# A nanobody against a DUF2267 domain-containing protein

The surface this nanobody covers is a largely helical stretch, rich in methionine and glycine, together with a short segment near the target's C-terminus. The target is a DUF2267 domain-containing protein from Hyphomicrobiales. Every structure here is computed, and each statement about binding comes from a prediction of interface quality, not from a measurement.

Target sequence: MNEIISRIAAAAGISEETALEAVTIILNFLKKDGPQEEVDKVIAAMPGAENLVSAEERGGGMLGNMLGGAMGAMGALNKLTSAGLDMGEIQTVTRELVKVAREHAGDEIVDKVIDGIPGLGQIV

Starting nanobody: QVQLVESGGGLVQPGGRLRLSCAASGFISDIYMMQWYRQSPGTERELVAAILLDTGFADYGDSVKGRFTISRDNAKTTVYLEMNSLKPEDTATYYCSAIRGSRKYWGRGTQVTVSS

Predicted complex (target, then binder):
């Protein structure tokens, strides 16, 4: 996971700490709102990604509702902005994370994740 | 450097409708997303609706989905919230928000009251 975070941080021009926070927000969003089987496969394929995802998010946890309502991808964008990322940085982090996911889990699984989340294709 | 001015709030009966407007001015060229929040006394501010200005993609909180519609005027960076089938629980101060870069800007709010 450290190598993946360093790659994403370099691509987006952000600190590794900010990149780690951004990736954590994105992975937890995917666990909450994505197609569960496919998301689990992507997370299992990326080294250390499971350490960033809470069990509450996987179980359909109420954390997203407590933090600003259930807005799906728009809620994740709101969290990423609060973490200090601008839109260009968010787009670069997301695109680079998708590239990493494709490298580890394959295009077909990642395509199913993206297609399974309303509006995600509008952001990538 | 971004100023947001909400308008269109008021008193309406249950089942009624209102249209809120939010006009952005100042340094608005890089506003990426605009949002509507609401807050009732004694509660936390709730994100109600959001729209990406470039694409028009919109999303809604569960409590308003199907009843509220957010839209935009691309030429002036104005967003609207069409509120239909209003309920007493929709009573709140409604705030417009804009995200430019990594910074969020807030309007002063407009009151919506749904009461007999």
């Amino acid at each position: 996971m450290n190598e993946i975070i360093s790659r994403i941080a370099a691509a987006a021009g952000i600190s590794e700490e900010t990149a780690l926070e951004a990736v954590t927000i994105i992975l937890n969003f995917l666990k909450k709102d994505g197609p569960q089987e496919e998301v689990d496969k992507v997370i299992a394929a990326m080294p250390g990604a499971e350490n960033l995802v809470s069990a509450e998010e996987r179980g359909g946890g109420m954390l997203g509702n407590m933090l600003g309502g259930a807005m799906g991808a728009m809620g994740a964008l709101n969290k990423l902005t609060s973490a200090g990322l601008d839109m260009g940085e968010i787009q670069t982090v997301t695109r680079e994370l998708v590239k990493v996911a494709r490298e580890h889990a394959g295009d077909e699984i990642v395509d199913k994740v993206i297609d399974g989340i309303p509006g995600l294709g509008q952001i990538v | 450097q971004v100023q947001l001015v909400e308008s269109g709030g008021g008193l309406v009966q249950p089942g009624g409708r209102l249209r809120l407007s939010c006009a952005a001015s100042g340094f608005i060229s890089d506003i990426y997303m605009m949002q509507w929040y609401r807050q009732s006394p004694g509660t936390e501010r709730e994100l109600v609706a959001a729209i990406l200005l470039d694409t028009g993609f919109a999303d809604y909180g569960d409590s308003v989905k199907g009843r509220f519609t957010i839209s935009r005027d691309n030429a002036k960076t104005t967003v609207y919230l069409e509120m239909n089938s209003l309920k007493p629980e929709d009573t709140a101060t409604y705030y417009c928000s804009a995200i430019r870069g990594s910074r969020k800007y807030w309007g002063r709010g407009t009151q919506v009251t749904v009461s007999s």

Numbering runs sequentially along each chain and follows no antibody scheme. Changes are always in the binder. Each design is built from, and compared with, the parent sequence, meaning the best one found up to that point.

## CDR2 and the methionine patch

Design 1 is Y32V+D59N+I99V. In the parent sequence, Y32 of CDR1 lies against target M87, D59 of CDR2 against target M71 and M74, and I99 of CDR3 against target T81. The modelled interaction gets weaker, and the binder has no reliable placement. Both valines offer less surface than the residues they replace, while asparagine keeps the shape of aspartate without its charge. Any of these could contribute.

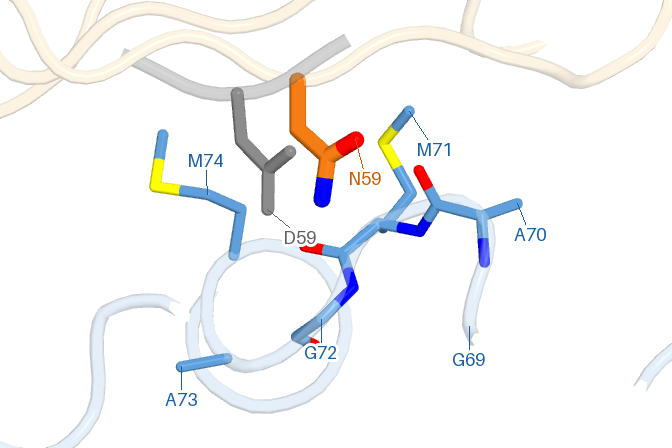
D59N beside target G69 to M74, with the old side chain in gray, the new one in orange and target residues in blue. The close-ups each come from a single predicted structure, whose polar contacts are dashed; the description keeps to bonds found in a majority of the models.

Design 2, Y32W+A50D+D59S, again alters the residues touching target M87 and M71/M74, along with A50 of CDR2, which rests on target M74. The result is a predicted loss, with the binding geometry left uncertain. A50D is a plausible cause, since burying a carboxylate against methionine strips it of water without supplying a polar partner.

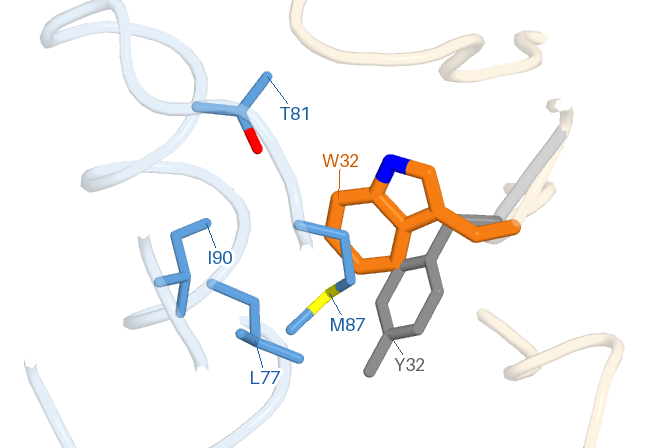
Y32W, laid onto the earlier design's pose, near target L77, T81, M87 and I90.

Design 3 makes T55S+D59T+I99V. T55 in CDR2 only grazes target Q122, while D59 and I99 meet the target as before. Predicted binding weakens and no dependable pose emerges. Every design so far removes the charge at position 59, which suggests that it matters, although other changes always accompany it.

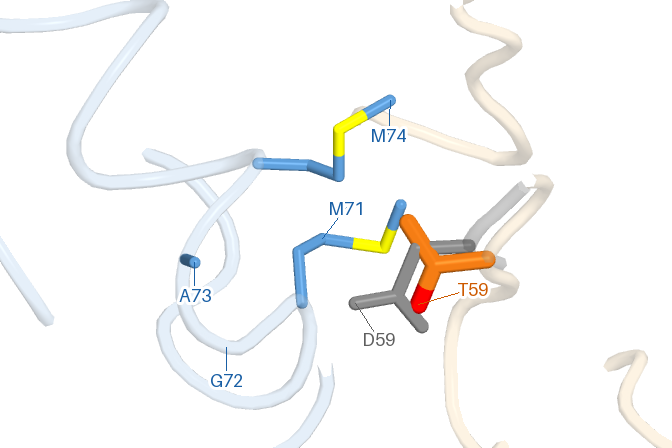
D59T beside target M71, G72, A73 and M74.

In design 4, I51L+D59E+I99H, the residues replaced are I51 of CDR2, at the fringe of target M74, and again D59 and I99. The modelled interaction is essentially unchanged, so the starting sequence remains the parent. L51 makes no lasting contact. E59 lies along target M71, G72 and M74 and hydrogen-bonds to the backbone of A73 and M74, while H99 touches target T81 and bonds to N78. Backbone NH groups near the start of a helix are good partners for a carboxylate, which may explain why glutamate is tolerated.

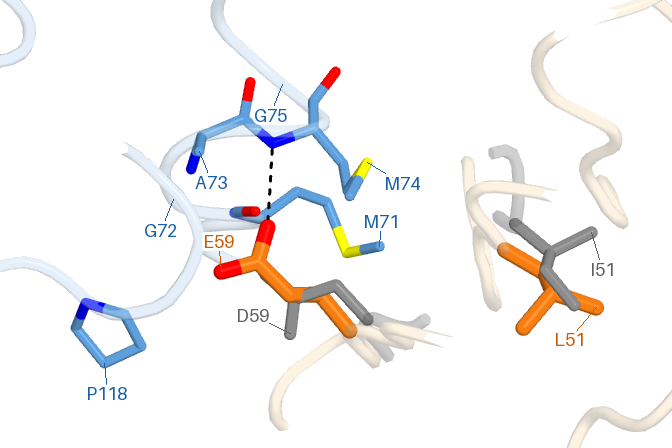
D59E and I51L with target M71 to G75 and P118.

## The loops around target M74 and D86

Design 5 stays within CDR2, with I51L+L52Y+F57W. I51 brushes target M74, L52 presses against it, and F57 spans target M74, G119 and Q122. A predicted loss follows, and the complex is poorly defined. Because I51L appeared in the neutral design 4, suspicion falls on the enlarged side chains at 52 and 57, which may crowd the methionine.

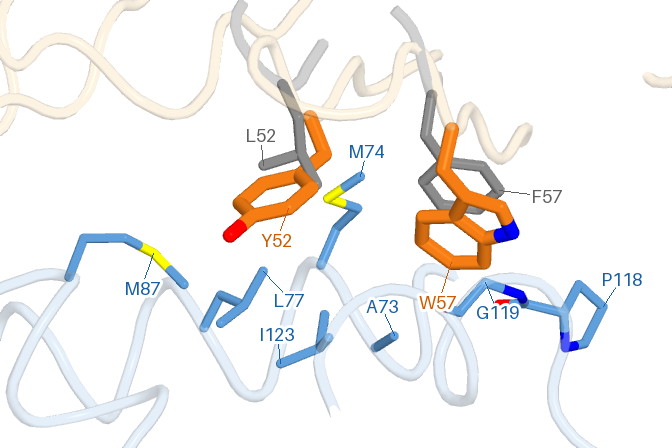
F57W and L52Y near target M74, L77, P118, G119 and I123.

Design 6 is Y32S+S102H. Y32 contacts target M87, and S102 in CDR3 contacts target D86. The modelled interaction gets stronger, and this becomes the parent sequence. S32 still reaches target M87, H102 extends across target L85, D86 and E89 with a hydrogen bond to E89, and binder L52 picks up target L77. Histidine can offer both a flat face and a hydrogen-bond donor to this acidic edge, a likely benefit, though the effect of shrinking residue 32 cannot be separated from it.

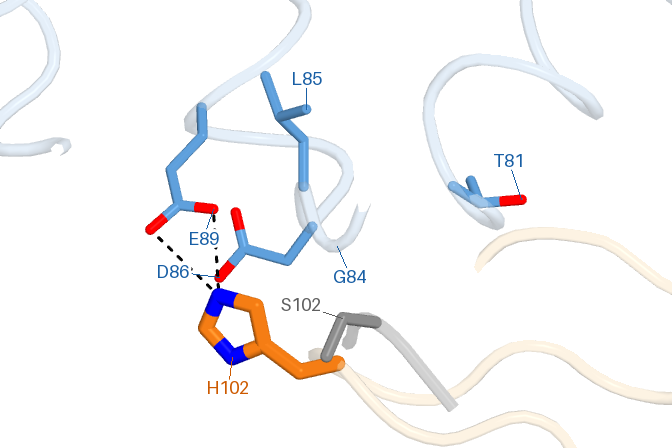
S102H with target T81, G84, L85, D86 and E89.

Design 7 brings M33N+D59A+I99S. M33 of CDR1 covers target M74 and L77, D59 adjoins target M71 and M74, and I99 meets target T81. The predicted loss is large, and the binder finds no settled position. The changes remove hydrophobic surface at two sites and the carboxylate at a third, so the harm may well be cumulative.

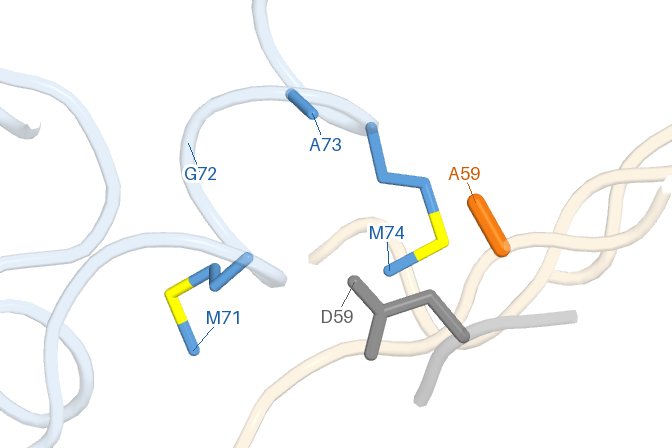
D59A beside target M71 to M74.

In design 8, L52I+I99K+K104R, the old L52 touches target M74 and L77, I99 touches target T81, and K104 of CDR3 hydrogen-bonds to target N78. Modelled binding is much weaker, with no trustworthy pose. Isoleucine branches closer to the backbone than leucine and may fit the methionine less well. Lysine at 99 also puts a charge where a nonpolar contact was.

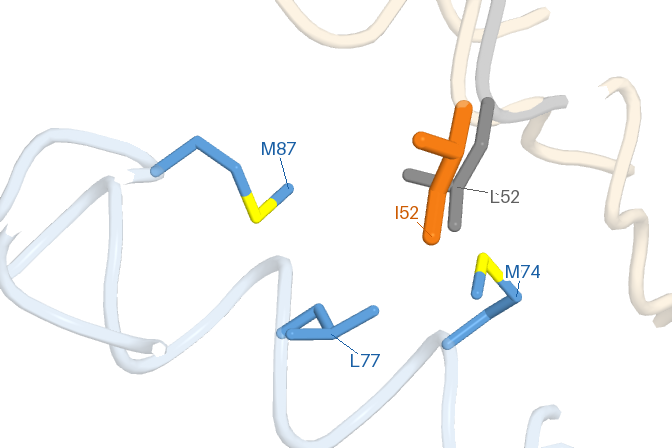
L52I near target M74, L77 and M87.

Design 9 combines S32T+L52G+G101N. S32 sits by target M87, L52 by target M74 and L77, and G101 of CDR3 just reaches target D86. The modelled interaction weakens sharply and its geometry is unresolved. Removing the leucine side chain probably leaves a gap over the hydrophobic patch, and replacing G101 may restrict the loop.

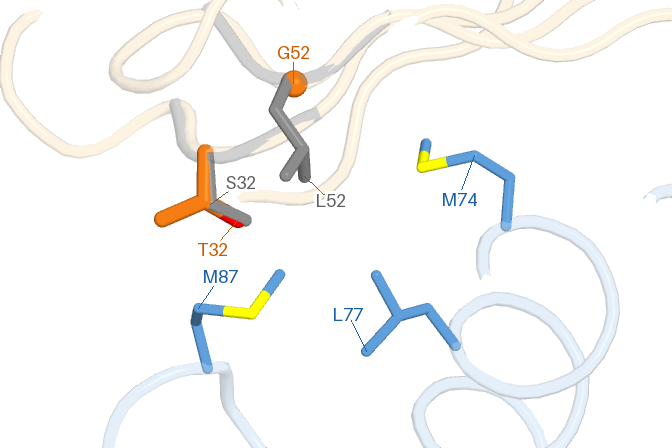
L52G and S32T, laid onto the earlier design's pose, near target M74, L77 and M87.

Design 10, G101S+H102S, changes the glycine that skims target D86 and the histidine that covers target L85, D86 and E89. The prediction is a large loss, without a convincing placement. Serine at 102 is too short to reproduce the histidine's reach to E89. This fits a useful role for H102, but G101S may share the blame.

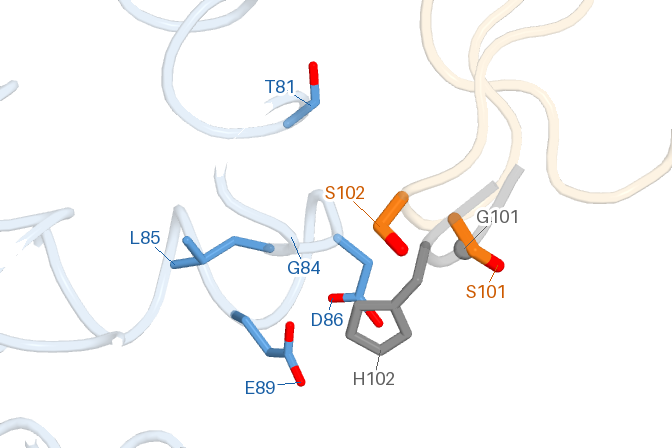
H102S and G101S with target T81, G84, L85, D86 and E89.

## CDR1 and the face of the target helix

Design 11 makes I28T+M33I+Q35N, all in CDR1. I28 has no persistent target contact, M33 lies on target M74 and L77, and Q35 hydrogen-bonds to target N78. The predicted gain is large, and the changes pass into the parent sequence. T28 stays clear of the target, while I33 and N35 keep their predecessors' partners.

The contact differences lie elsewhere. Binder D59 now bonds to the backbone of target A73 and M74, and F57 reaches target P118. Framework residue Y37 loses its bond to target N78, L52 leaves target L77, and H102 keeps its bond to target E89 but no longer lies closely against it. Shorter side chains at 33 and 35 may let the helix seat differently, though no single change can be credited.

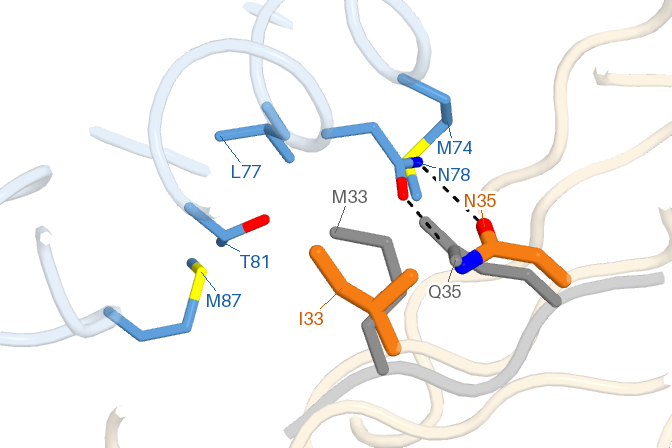
M33I and Q35N with target M74, L77, N78, T81 and M87.

Design 12 is S32I+I51V+A58Y. S32 touches target M87, while I51 and A58 of CDR2 are marginal neighbors of target M74. The modelled interaction gets much weaker. I32 and V51 keep the old contacts and Y58 makes no steady one, but D59 loses its hydrogen bonds to the target backbone. Added bulk, either at 32 or next door to D59, may shift the binder enough to break them.

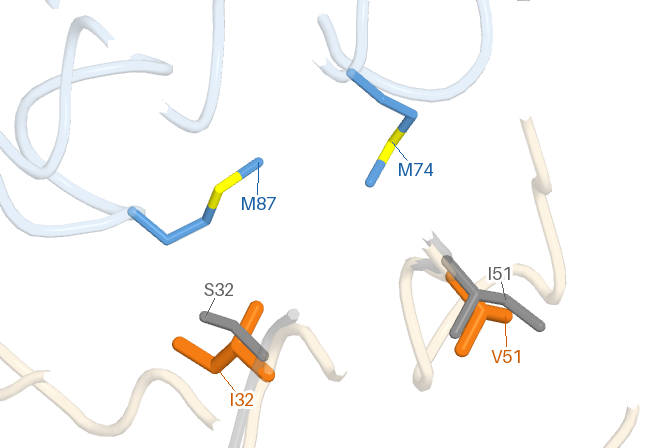
S32I and I51V near target M74 and M87.

Design 13, S32F+I33M+G101A, replaces the serine beside target M87, the isoleucine on target M74 and L77, and the glycine at the edge of target D86. A large predicted loss results. F32 and A101 keep their predecessors' contacts, but M33 holds only target M74. Binder Y37 regains its bond to target N78 while D59 loses its backbone bonds, a return toward the arrangement before design 11. This suggests that the D59 bonds mark the better seating, and that the Y37 bond is no substitute.

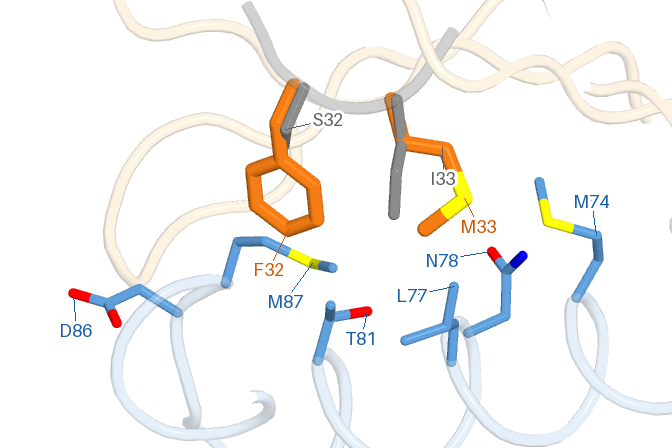
I33M and S32F with target M74, L77, N78, T81, D86 and M87.

Design 14 pairs S32G+H102F. S32 contacts target M87, and H102 lies on target L85 and D86 while bonding to E89. Predicted binding falls steeply, and the pose becomes uncertain. Phenylalanine retains a ring but cannot donate that hydrogen bond, and glycine may loosen CDR1.

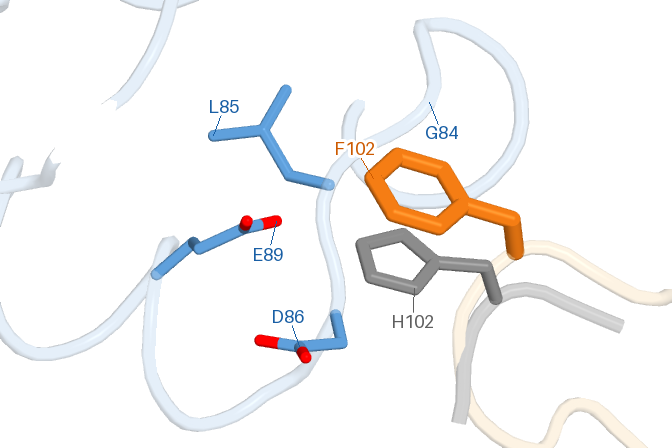
H102F, laid onto the earlier design's pose, near target G84, L85, D86 and E89.

## CDR2 and CDR3 on either side of the helix

Design 15 is L52I+I99V+G101F, at positions that touch target M74, T81 and, lightly, D86. The modelled interaction is far weaker, and no clear binding mode appears. Both L52I and the replacement of G101 have featured in earlier predicted losses, so a poorer fit to the methionine and a strained CDR3 are each plausible.

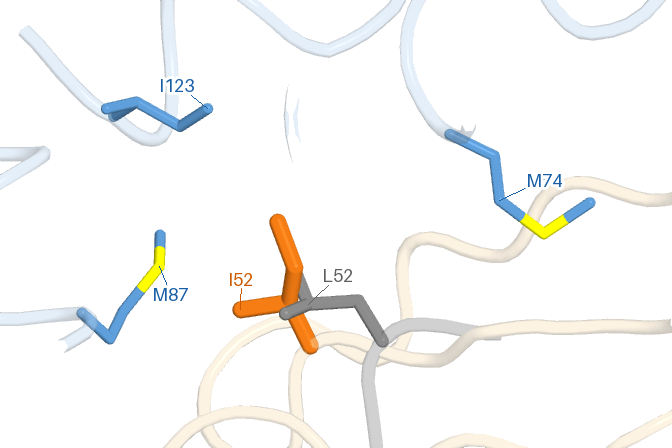
L52I near target M74, M87 and I123.

Design 16 introduces F57H+I99V+K104H. In the parent sequence, F57 spans target M74, P118, G119 and Q122, I99 meets target T81, and K104 now only brushes target N78 and S82. The outcome is a predicted gain, and the changes are kept. H57 retains target M74 and G119, and V99 retains T81. H104 lies against target T81 and S82, hydrogen-bonding to both and to the S82 backbone. H102 shifts to target G84, giving up D86 and its bond to E89.

The likeliest benefit is H104, whose compact polar ring suits the hydroxyl-bearing end of the helix, although it is not tested alone. I99V also appeared in three weaker designs, so those predicted losses need not reflect a problem with valine.

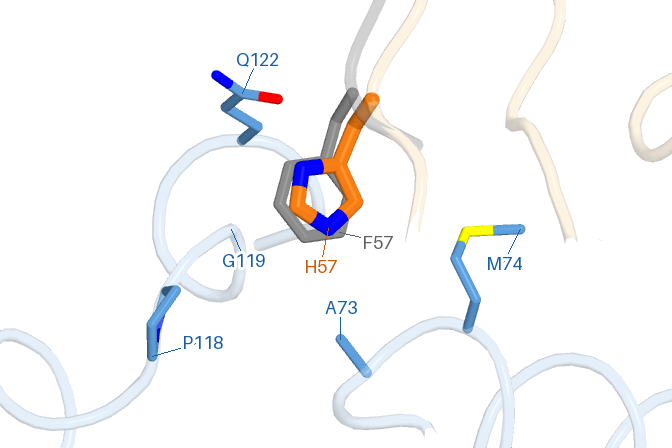
F57H with target A73, M74, P118, G119 and Q122.

Design 17, A50V+H102W, enlarges the alanine against target M74 and the histidine against target G84. The modelled interaction weakens greatly, leaving no credible pose. Either site may lack room. Valine and aspartate at 50 both occur in weaker designs, as would be expected if only a small residue fits there.

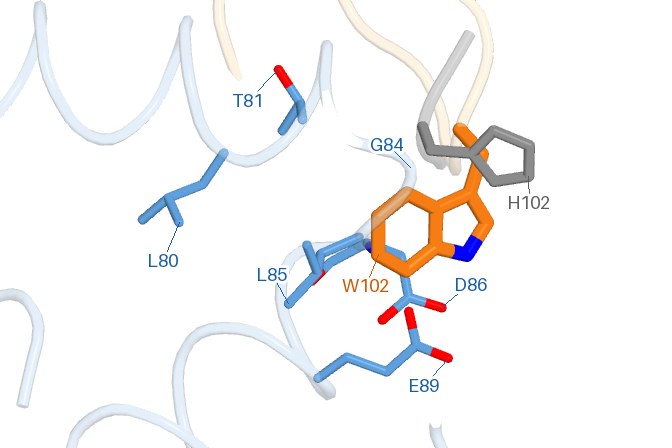
H102W, laid onto the earlier design's pose, near target L80, T81 and G84 to D86, and E89.

Design 18 makes N35Q+I51V+G101H. N35 hydrogen-bonds to target N78, I51 skirts target M74, and G101 lightly touches target T81, L85 and D86. There is a large predicted loss, and the binder cannot be placed reliably. Glutamine formed the N78 bond in the starting design, but its extra length may not suit the present seating. Histidine at 101 could also distort CDR3.

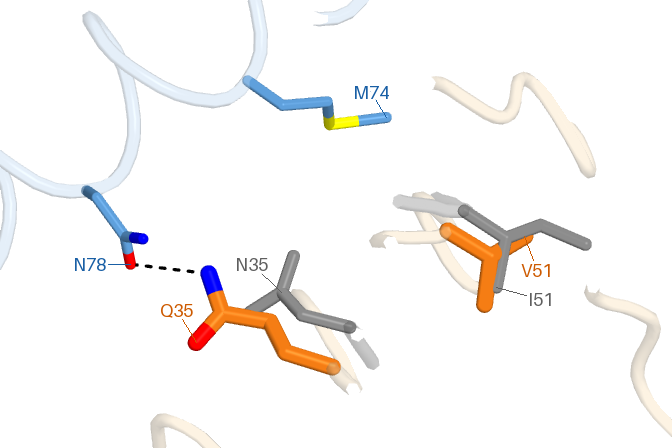
N35Q and I51V near target M74 and N78.

## The assembled interface

Design 16 is the best overall, carrying I28T+Y32S+M33I+Q35N+F57H+I99V+S102H+K104H. Its modelled interaction is much stronger than that of the starting nanobody, although the predicted interface is only moderately confident.

Final nanobody: QVQLVESGGGLVQPGGRLRLSCAASGFTSDISIMNWYRQSPGTERELVAAILLDTGHADYGDSVKGRFTISRDNAKTTVYLEMNSLKPEDTATYYCSAVRGHRHYWGRGTQVTVSS

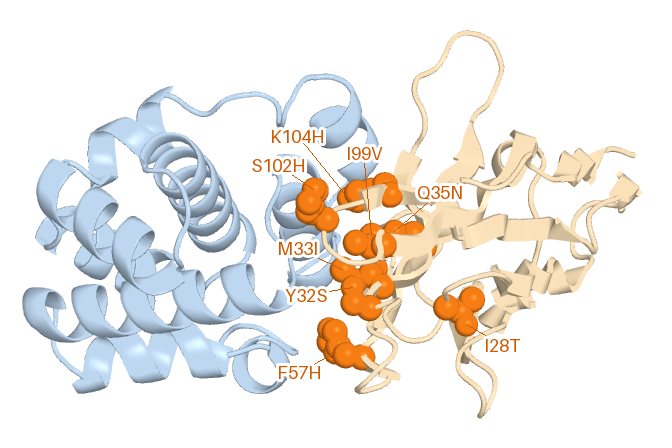
The final complex, with the target in pale blue, the binder in pale orange and side chains that differ from the start as orange spheres.

## What this target wants from a binder

The predictions favor a close, largely nonpolar fit around target M74. Binder I33, A50, L52 and H57 surround it, I33 also covers target L77, and framework L47 meets target L67 and M71. Beside this patch, they favor a carboxylate at binder position 59 that can bond to the backbone of target A73 and M74.

Farther along the helix, the preferred side chains are compact and matched to the target's polar groups: N35 for target N78, V99 against T81, H104 for T81 and S82, and H102 by G84. Serine at 32 and glycine at 101 accompany the strongest predictions.

The changes to avoid are bulk or charge at 50, departures from leucine at 52, loss of the acid at 59, and replacement of G101 or H102. Since changes were always made in groups, each of these preferences is an inference from combinations.